Reshaping an antibody interface against RfaH

An arginine stood on a helix of the target, with a tryptophan on one side and a second arginine on the other. The target was the transcriptional activator RfaH from Paracoccaceae, possibly a single domain of it, and the binder was an antibody Fv. All structures and effects here came from computational prediction and scoring, and none was confirmed by experiment.

Target sequence: MRDIAKNQPLPKDWYILLCKPNQNQIAERHLARMPVEIFMPYHMVSVRVGGQFRLQRRPLFAGYFFVGGKACDMPWRRIRTTPGISQVLGSVTHGPSKVPREVVEGLVHRCDADGMLVSYQDLSVGDRIKIKSGPFAEFVSRVEKIGEDARIHALLDFMGAQRRVAVDAGHVTKLD

Starting design: VH: QVQLQQSGTELKKPGASVKISCKATGYTFTDYYMEWIKQRPGHGLEWIGEIDLDNRKTNYNENFKGKATFTANTSSNTVYMQLSSLTSEDSAVYYCARADMSDIIDYWGQGTLVTVSA VL: DIVMTQSQKFMSTSVGDRVSVTCKASQNVGHQVAWYQEKPGQSPKTLIYSATKRLSGVPDRFTGSASGTDFTLTITNVQSEDLAEYFCQQDGSSELTFGGGTKLEIK

The predicted pose of the binder on its target:
């Protein structure tokens, strides 16, 4: 799986591809030959197998890929003819339909390097956290406020002064 | 050096068939598509179709379905186009051209002249 | 089918001039347009891909541009060796289609 969460610039536009039944891996392999970004988020689900529950890694949107790139540079003909791809979502009149960027970008930021949705830790005001990315990576700080958009407002000591920073919850690790 | 070397001029009678070869050198043959393009005098360029050399999947222009057939020999890095049931309308120069996975055609063969006359 | 229309079949210019060859797509093809040069007695040569990007080895005087479904190949500082026929081509659909061509004469 191609991972775009590695601090690379995200593509400007995103689109949806439909896969033929049971051909996700075939489609993914062939799409990887192309200069496009692909993203298929996964999650863990509890399924019943033989009277026992097992955790399985499943696509969040079965039968779908997100594909990204600059709209004017997308190789649509190659994409439409890719083994395992049944169609590009859109209309004949307006072409491929764009996905709202905030939806895809939000999912990308909540996934790890393998495209798996990560669990939120339960965070509370006053918790000690370690920042995992950005200019304050590896700093230890305390949660000051938890915003409505799931951003964590934290106080950290920097060069002898307290600084207030806002980071995504997925980019922090709770400390004891 | 990428090179696409096509077979030589063909003179054919109506109703015959012809097989044109395109030998590729200087690159990894199976990483690309091969496009086939027809040029009639005074009529510009017309796409015949393509073959993915990794998996042999073909895609033909609707106007050439039943007329053109693509095959390939990976051990000799050669692509073939067969034209069947030749008519005077098939008299043209035929080009092979290499295309990548973004549809960029970057190298063209020298062309093969096919003349169909009674 | 997407039709690519080059309305000018012949154009004439002089060495050192600036000339623009135009091409119109019948539908939205994004930037999935290429430009080819065919000099007399030679096979076609790719100049521009993705509407605006120059293939390696193509002189800087060749530039491509796009506005909606209108595409333009501009040649600045025209040289005598630019005597050729120029074709646009789209690959934004399941089939490739070419424009009818524009023959550029150099006075």

Numbering runs sequentially along each chain. Antibody residues carry VH or VL, and unlabelled residues, such as that arginine, Arg77, belong to the target. Each step was compared with the reference, the best design up to then.

The first swap was VH p.Asp103Ser, in CDR-H3, where the aspartate lay against Arg77 and Arg78 and formed salt bridges with them. Predicted binding was stronger, and this design became the reference. The serine hydrogen-bonded to both arginines, while VL Asp91 picked up a salt bridge to Arg77. With other acids nearby, a small polar group may have been all this spot needed.

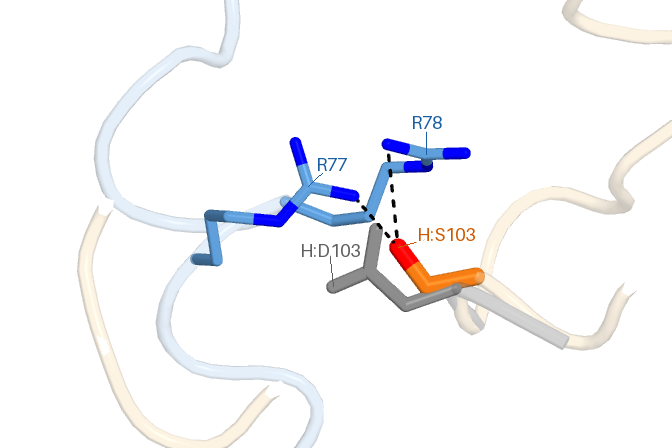
VH p.Asp103Ser beside Arg77 and Arg78, with the old side chain gray, the new one orange and target residues blue. Only one of the repeated predictions is pictured each time, with dashes for its possible hydrogen bonds; the text goes by what most predictions agree on, which may be fewer bonds.

Next came VL p.Gly92Tyr, at a CDR-L3 glycine with no lasting target contact. Computed binding went up, and the tyrosine was kept. It packed against Trp76, Arg80 and Pro96 and hydrogen-bonded to Arg80 and the Arg77 backbone, although VL Asp91 lost its salt bridge. The ring probably covered surface that glycine had left unused.

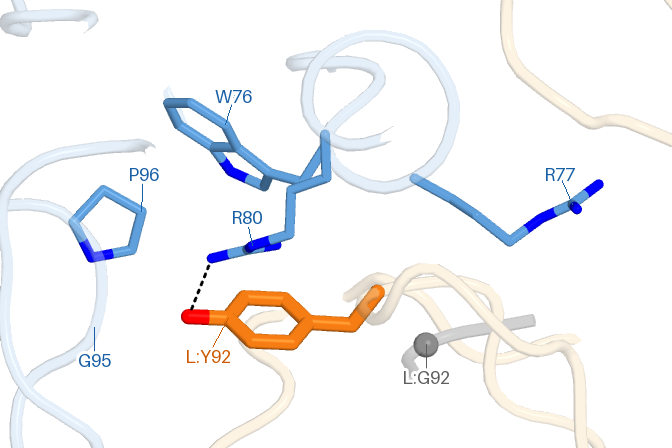
VL p.Gly92Tyr with Trp76, Arg77, Arg80, Gly95 and Pro96.

The third step combined VH p.Tyr33Glu/p.Ser103Trp with VL p.Leu96Arg. VH Tyr33 had rested on Arg78, VH Ser103 had touched both arginines, and VL Leu96 had packed against Arg77. Predicted binding was far weaker, and the reference stood. The model could not place the antibody reliably, so any explanation is tentative: a lost ring, crowding by tryptophan or a positive charge facing Arg77 could each have hurt.

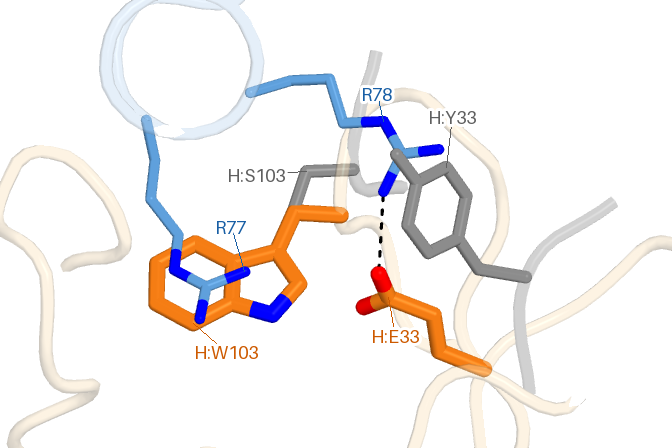
VH p.Tyr33Glu/p.Ser103Trp with Arg77 and Arg78.

VH p.Tyr33Arg was then joined by VL p.Ser50Lys/p.Tyr92Arg. These replaced the ring on Arg78, a serine grazing Cys72 and Asp73, and the ring on Trp76, Arg80 and Pro96. The design was greatly inferior by the score and was dropped. Again no trustworthy arrangement emerged. Trading aromatic packing for positive charge near the target's arginines was a plausible cause.

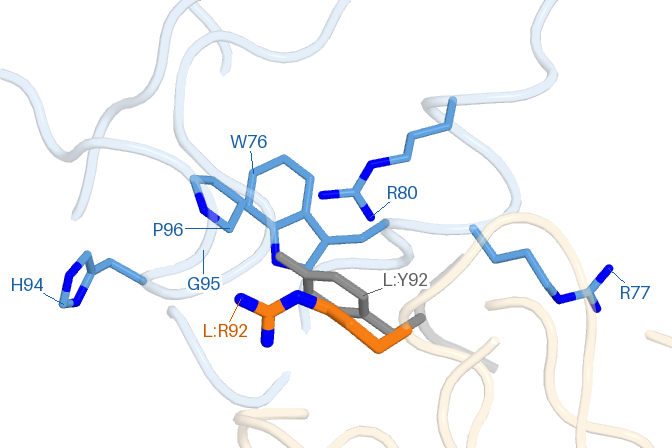
VL p.Tyr92Arg amid Trp76, Arg77, Arg80 and His94 to Pro96.

The fifth step brought VH p.Asn55Asp/p.Lys57Arg and VL p.Ser50Tyr. In CDR-H2, VH Asn55 had hydrogen-bonded to His30, and VH Lys57 had reached the Thr81 backbone and Pro83. VL Ser50, in CDR-L2, had only skimmed Cys72 and Asp73. Predicted affinity was higher, and all three swaps entered the reference. VH Asp55 hardly met His30, VH Arg57 preserved the lysine's contacts, and VL Tyr50 lay against Asp73 and bonded to its backbone. The VL Asp91 salt bridge also returned. The tyrosine offered the most visible explanation, but no swap was tested alone.

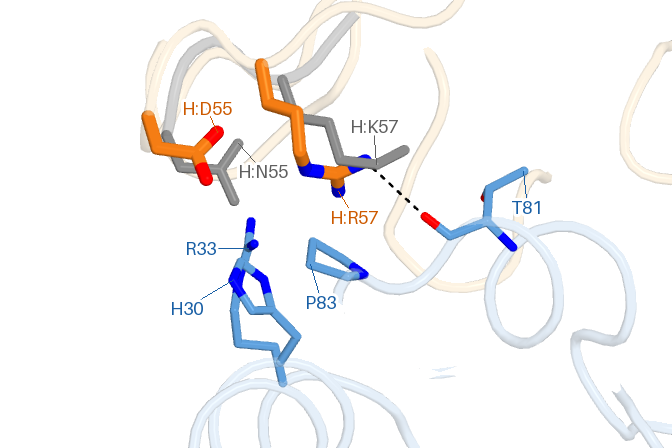
VH p.Asn55Asp/p.Lys57Arg with His30, Arg33, Thr81 and Pro83.

VH p.Glu35Phe/p.Met101Tyr and VL p.His31Trp followed. VH Glu35 had formed salt bridges with Arg77 and Arg78, VH Met101 had lain against Arg33 and Met34, and VL His31 had touched Cys72. Computed binding went down, so none was retained. VH Phe35 scarcely reached the arginines, VH Tyr101 bonded to Arg33 but left Met34, and VL Trp31 still packed on Cys72. Losing a polar partner for the arginines, or the Met34 contact, may have been the cost.

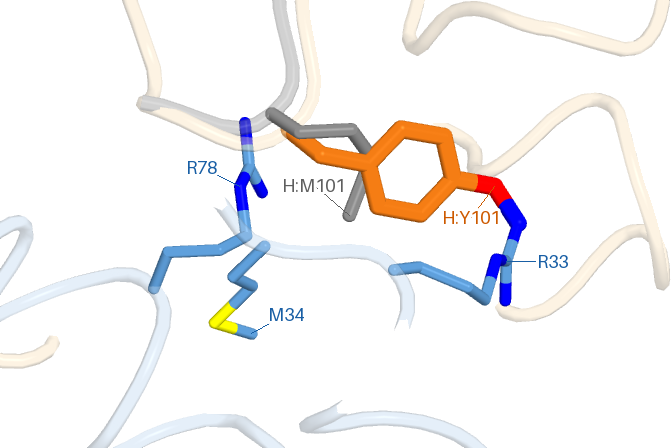
VH p.Met101Tyr with Arg33, Met34 and Arg78.

VL p.Ser94Gly/p.Leu96Val shortened a serine that brushed Arg77, Arg80 and Thr81 and the leucine against Arg77. Predicted affinity was about the same, and the reference stayed. The valine still packed on Arg77 and the glycine grazed it, suggesting that neither original side chain was essential.

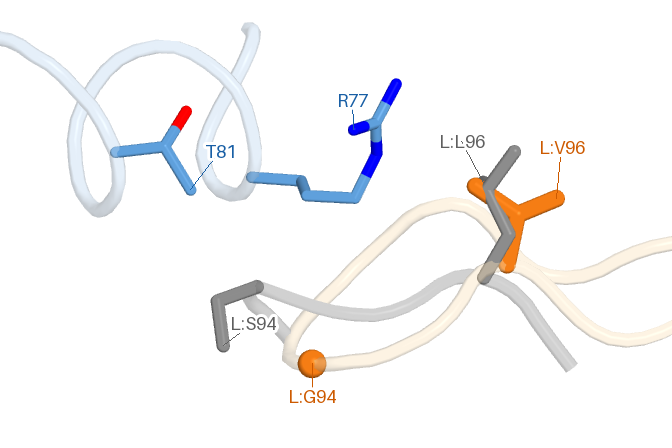
VL p.Ser94Gly/p.Leu96Val with Arg77 and Thr81.

The eighth step paired VH p.Asn59Thr with VL p.Ser93Tyr. The asparagine had made glancing contact with Thr81, and the serine with Arg77 and Arg80. Computed binding held level, and neither swap was adopted. VH Thr59 made no stable contact, and VL Tyr93 added only a light touch on Val92. Both positions seemed peripheral.

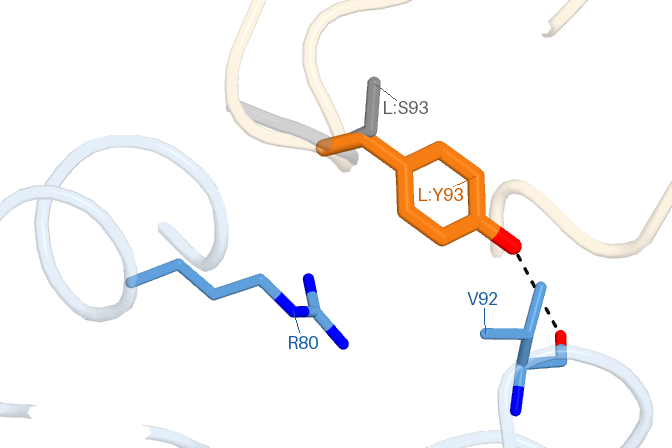
VL p.Ser93Tyr with Arg80 and Val92.

VH p.Glu35Tyr/p.Asp54Gln replaced the glutamate bridging Arg77 and Arg78 and an aspartate lying against Arg33. The design was comparable by the score and did not displace the reference. VH Tyr35 hydrogen-bonded to both arginines, and VH Gln54 to Arg33. Unlike the earlier phenylalanine, tyrosine has a hydroxyl, so polar bonding may have stood in for charge, though both rings came with other swaps.

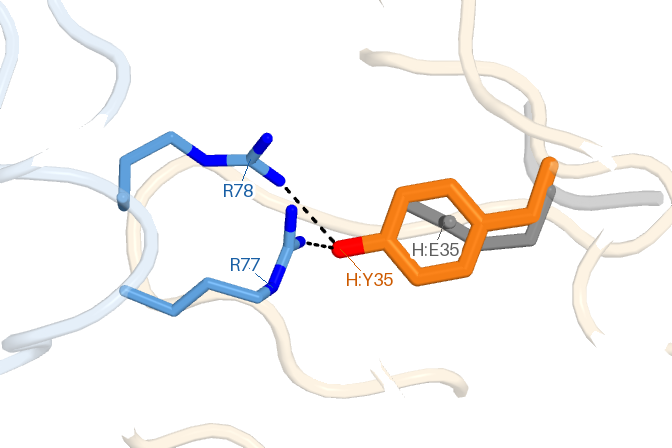
VH p.Glu35Tyr with Arg77 and Arg78.

Then came VH p.Tyr33Leu/p.Asp52Ala with VL p.Asn28Gly. The old residues had supplied, respectively, packing on Arg78, a salt bridge to Arg33 and a hydrogen bond to the Thr93 backbone. Predicted affinity was much lower, and the design was set aside. VH Leu33 still met Arg78, but VH Ala52 lost contact and VL Gly28 merely brushed Val92. VH Asp54 formed a salt bridge to Arg33, yet packing on that arginine fell away. The damage could have come from any of the three swaps.

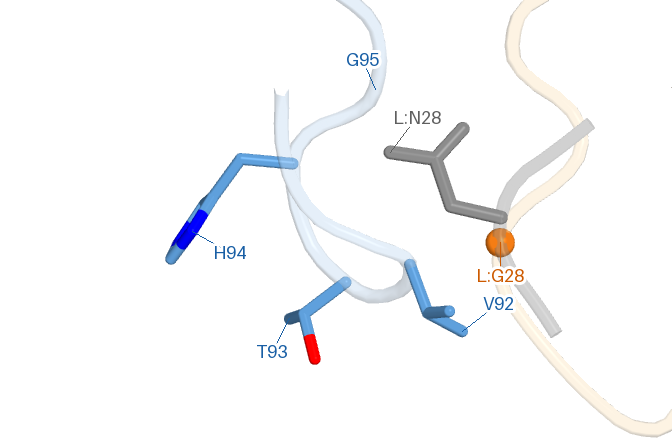
VL p.Asn28Gly beside Val92, Thr93, His94 and Gly95.

The eleventh step was VL p.Leu96Tyr alone, at the leucine against Arg77. Predicted binding was essentially unchanged, and the reference kept its leucine. The tyrosine also packed on Arg77. The backbones of VL Asp91 and VL Ser94 gained hydrogen bonds to that arginine while the VL Asp91 salt bridge disappeared, perhaps an even trade.

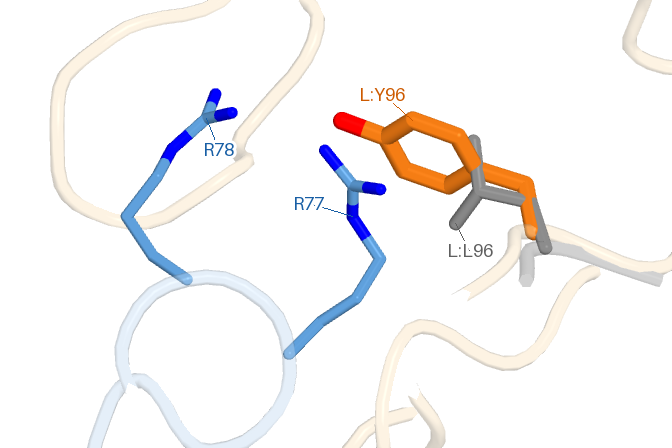
VL p.Leu96Tyr with Arg77 and Arg78.

VL p.Ser93Tyr was next tried by itself, replacing the serine that skimmed Arg77 and Arg80. Computed binding scarcely moved, leaving the reference in place. As before, the ring touched the target only lightly, and neighbouring VL Tyr92 lost its Pro96 packing and a bond to Arg80. Extra bulk here apparently bought nothing.

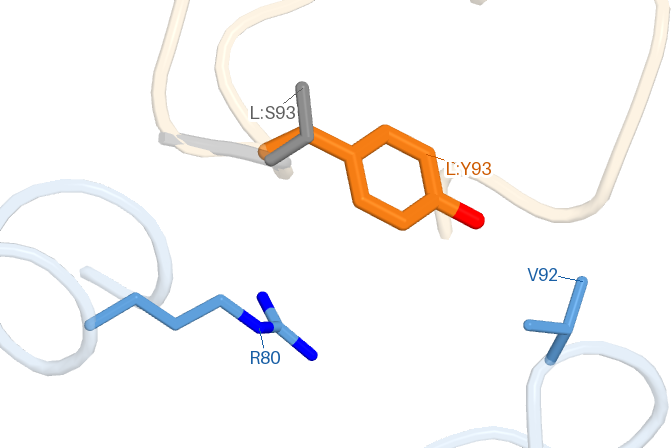
VL p.Ser93Tyr on its own, with Arg80 and Val92.

VL p.Gln32Asn/p.Leu96Tyr changed the leucine on Arg77 together with a CDR-L1 glutamine that bonded to the Cys72 and Met74 backbones and packed on Trp76. The pair was superior by the score and became the reference. VL Asn32 kept only the Met74 bond, VL Tyr96 lay against Arg77, and VH Ser103 engaged both arginines more fully, while VH Glu35 and VL Asp91 lost salt bridges to Arg77. Since the tyrosine alone had been neutral, the gain pointed to the asparagine or to the combination. The contacts did not clearly explain it.

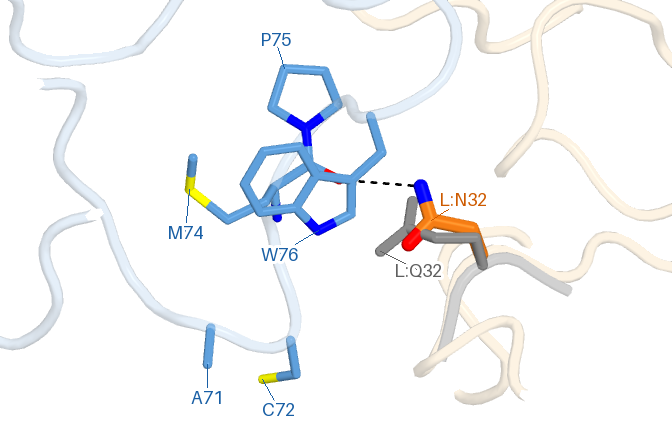
VL p.Gln32Asn beside Ala71, Cys72, Met74, Pro75 and Trp76.

VH p.Tyr33Lys/p.Ala99Asn/p.Ser102Arg altered the ring on Arg78, an alanine just touching Arg78, and a serine grazing Pro35, Pro75 and Arg78. Computed binding went down sharply, and the swaps were discarded. VH Lys33 bonded to Thr81 but put its positive charge close to Arg77 and Arg78, while the other two new residues made only faint contact. VH Glu35 and VH Glu50 lost their salt bridges to Arg78, and VH Asp52 lost its bridge to Arg33. Repulsion may have unsettled this network.

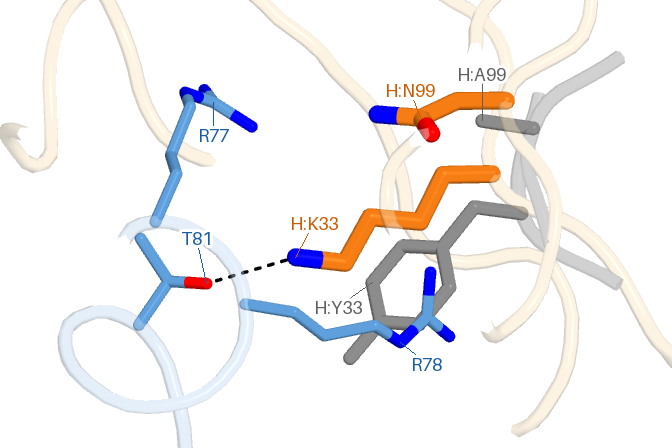
VH p.Tyr33Lys/p.Ala99Asn with Arg77, Arg78 and Thr81.

The best design overall came from the thirteenth step and carried VH p.Asn55Asp/p.Lys57Arg/p.Asp103Ser and VL p.Gln32Asn/p.Ser50Tyr/p.Gly92Tyr/p.Leu96Tyr. Its interface was modelled with confidence, and its predicted binding was far stronger than at the start.

Final design: VH: QVQLQQSGTELKKPGASVKISCKATGYTFTDYYMEWIKQRPGHGLEWIGEIDLDDRRTNYNENFKGKATFTANTSSNTVYMQLSSLTSEDSAVYYCARADMSSIIDYWGQGTLVTVSA VL: DIVMTQSQKFMSTSVGDRVSVTCKASQNVGHNVAWYQEKPGQSPKTLIYYATKRLSGVPDRFTGSASGTDFTLTITNVQSEDLAEYFCQQDYSSEYTFGGGTKLEIK

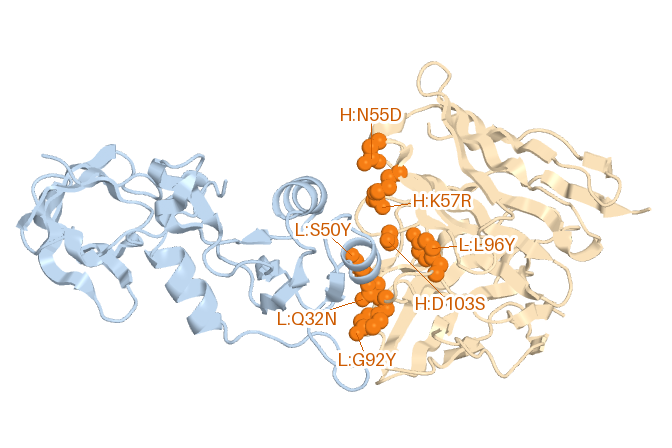
The final complex, with the target pale blue, the binder pale orange and side chains that differ from the start as orange spheres.

The predictions favored surrounding Arg77 and Arg78 with acids, small polar groups and rings: glutamate at VH 50, glutamate or perhaps tyrosine at VH 35, serine at VH 103 and tyrosine at VH 33. Every design lacking VH Tyr33 fared far worse, though each had other swaps too. Arg33 was served by VH Asp52, VH Asp54 and VH Met101. In the light chain, the clearest preference was for tyrosine at VL 92, against Trp76, Arg80 and Pro96. Tyrosine at VL 50 and asparagine at VL 32, each gained in a combination, bonded to the backbone of Asp73 and Met74, respectively. VL 96 accepted leucine, valine or tyrosine, while changes at VL 93, VL 94 and VH 59 offered little. The predictions argued against adding positive charge beside the arginine pair, removing the rings at VH 33 and VL 92, or stripping polar partners from the target's arginines without a replacement.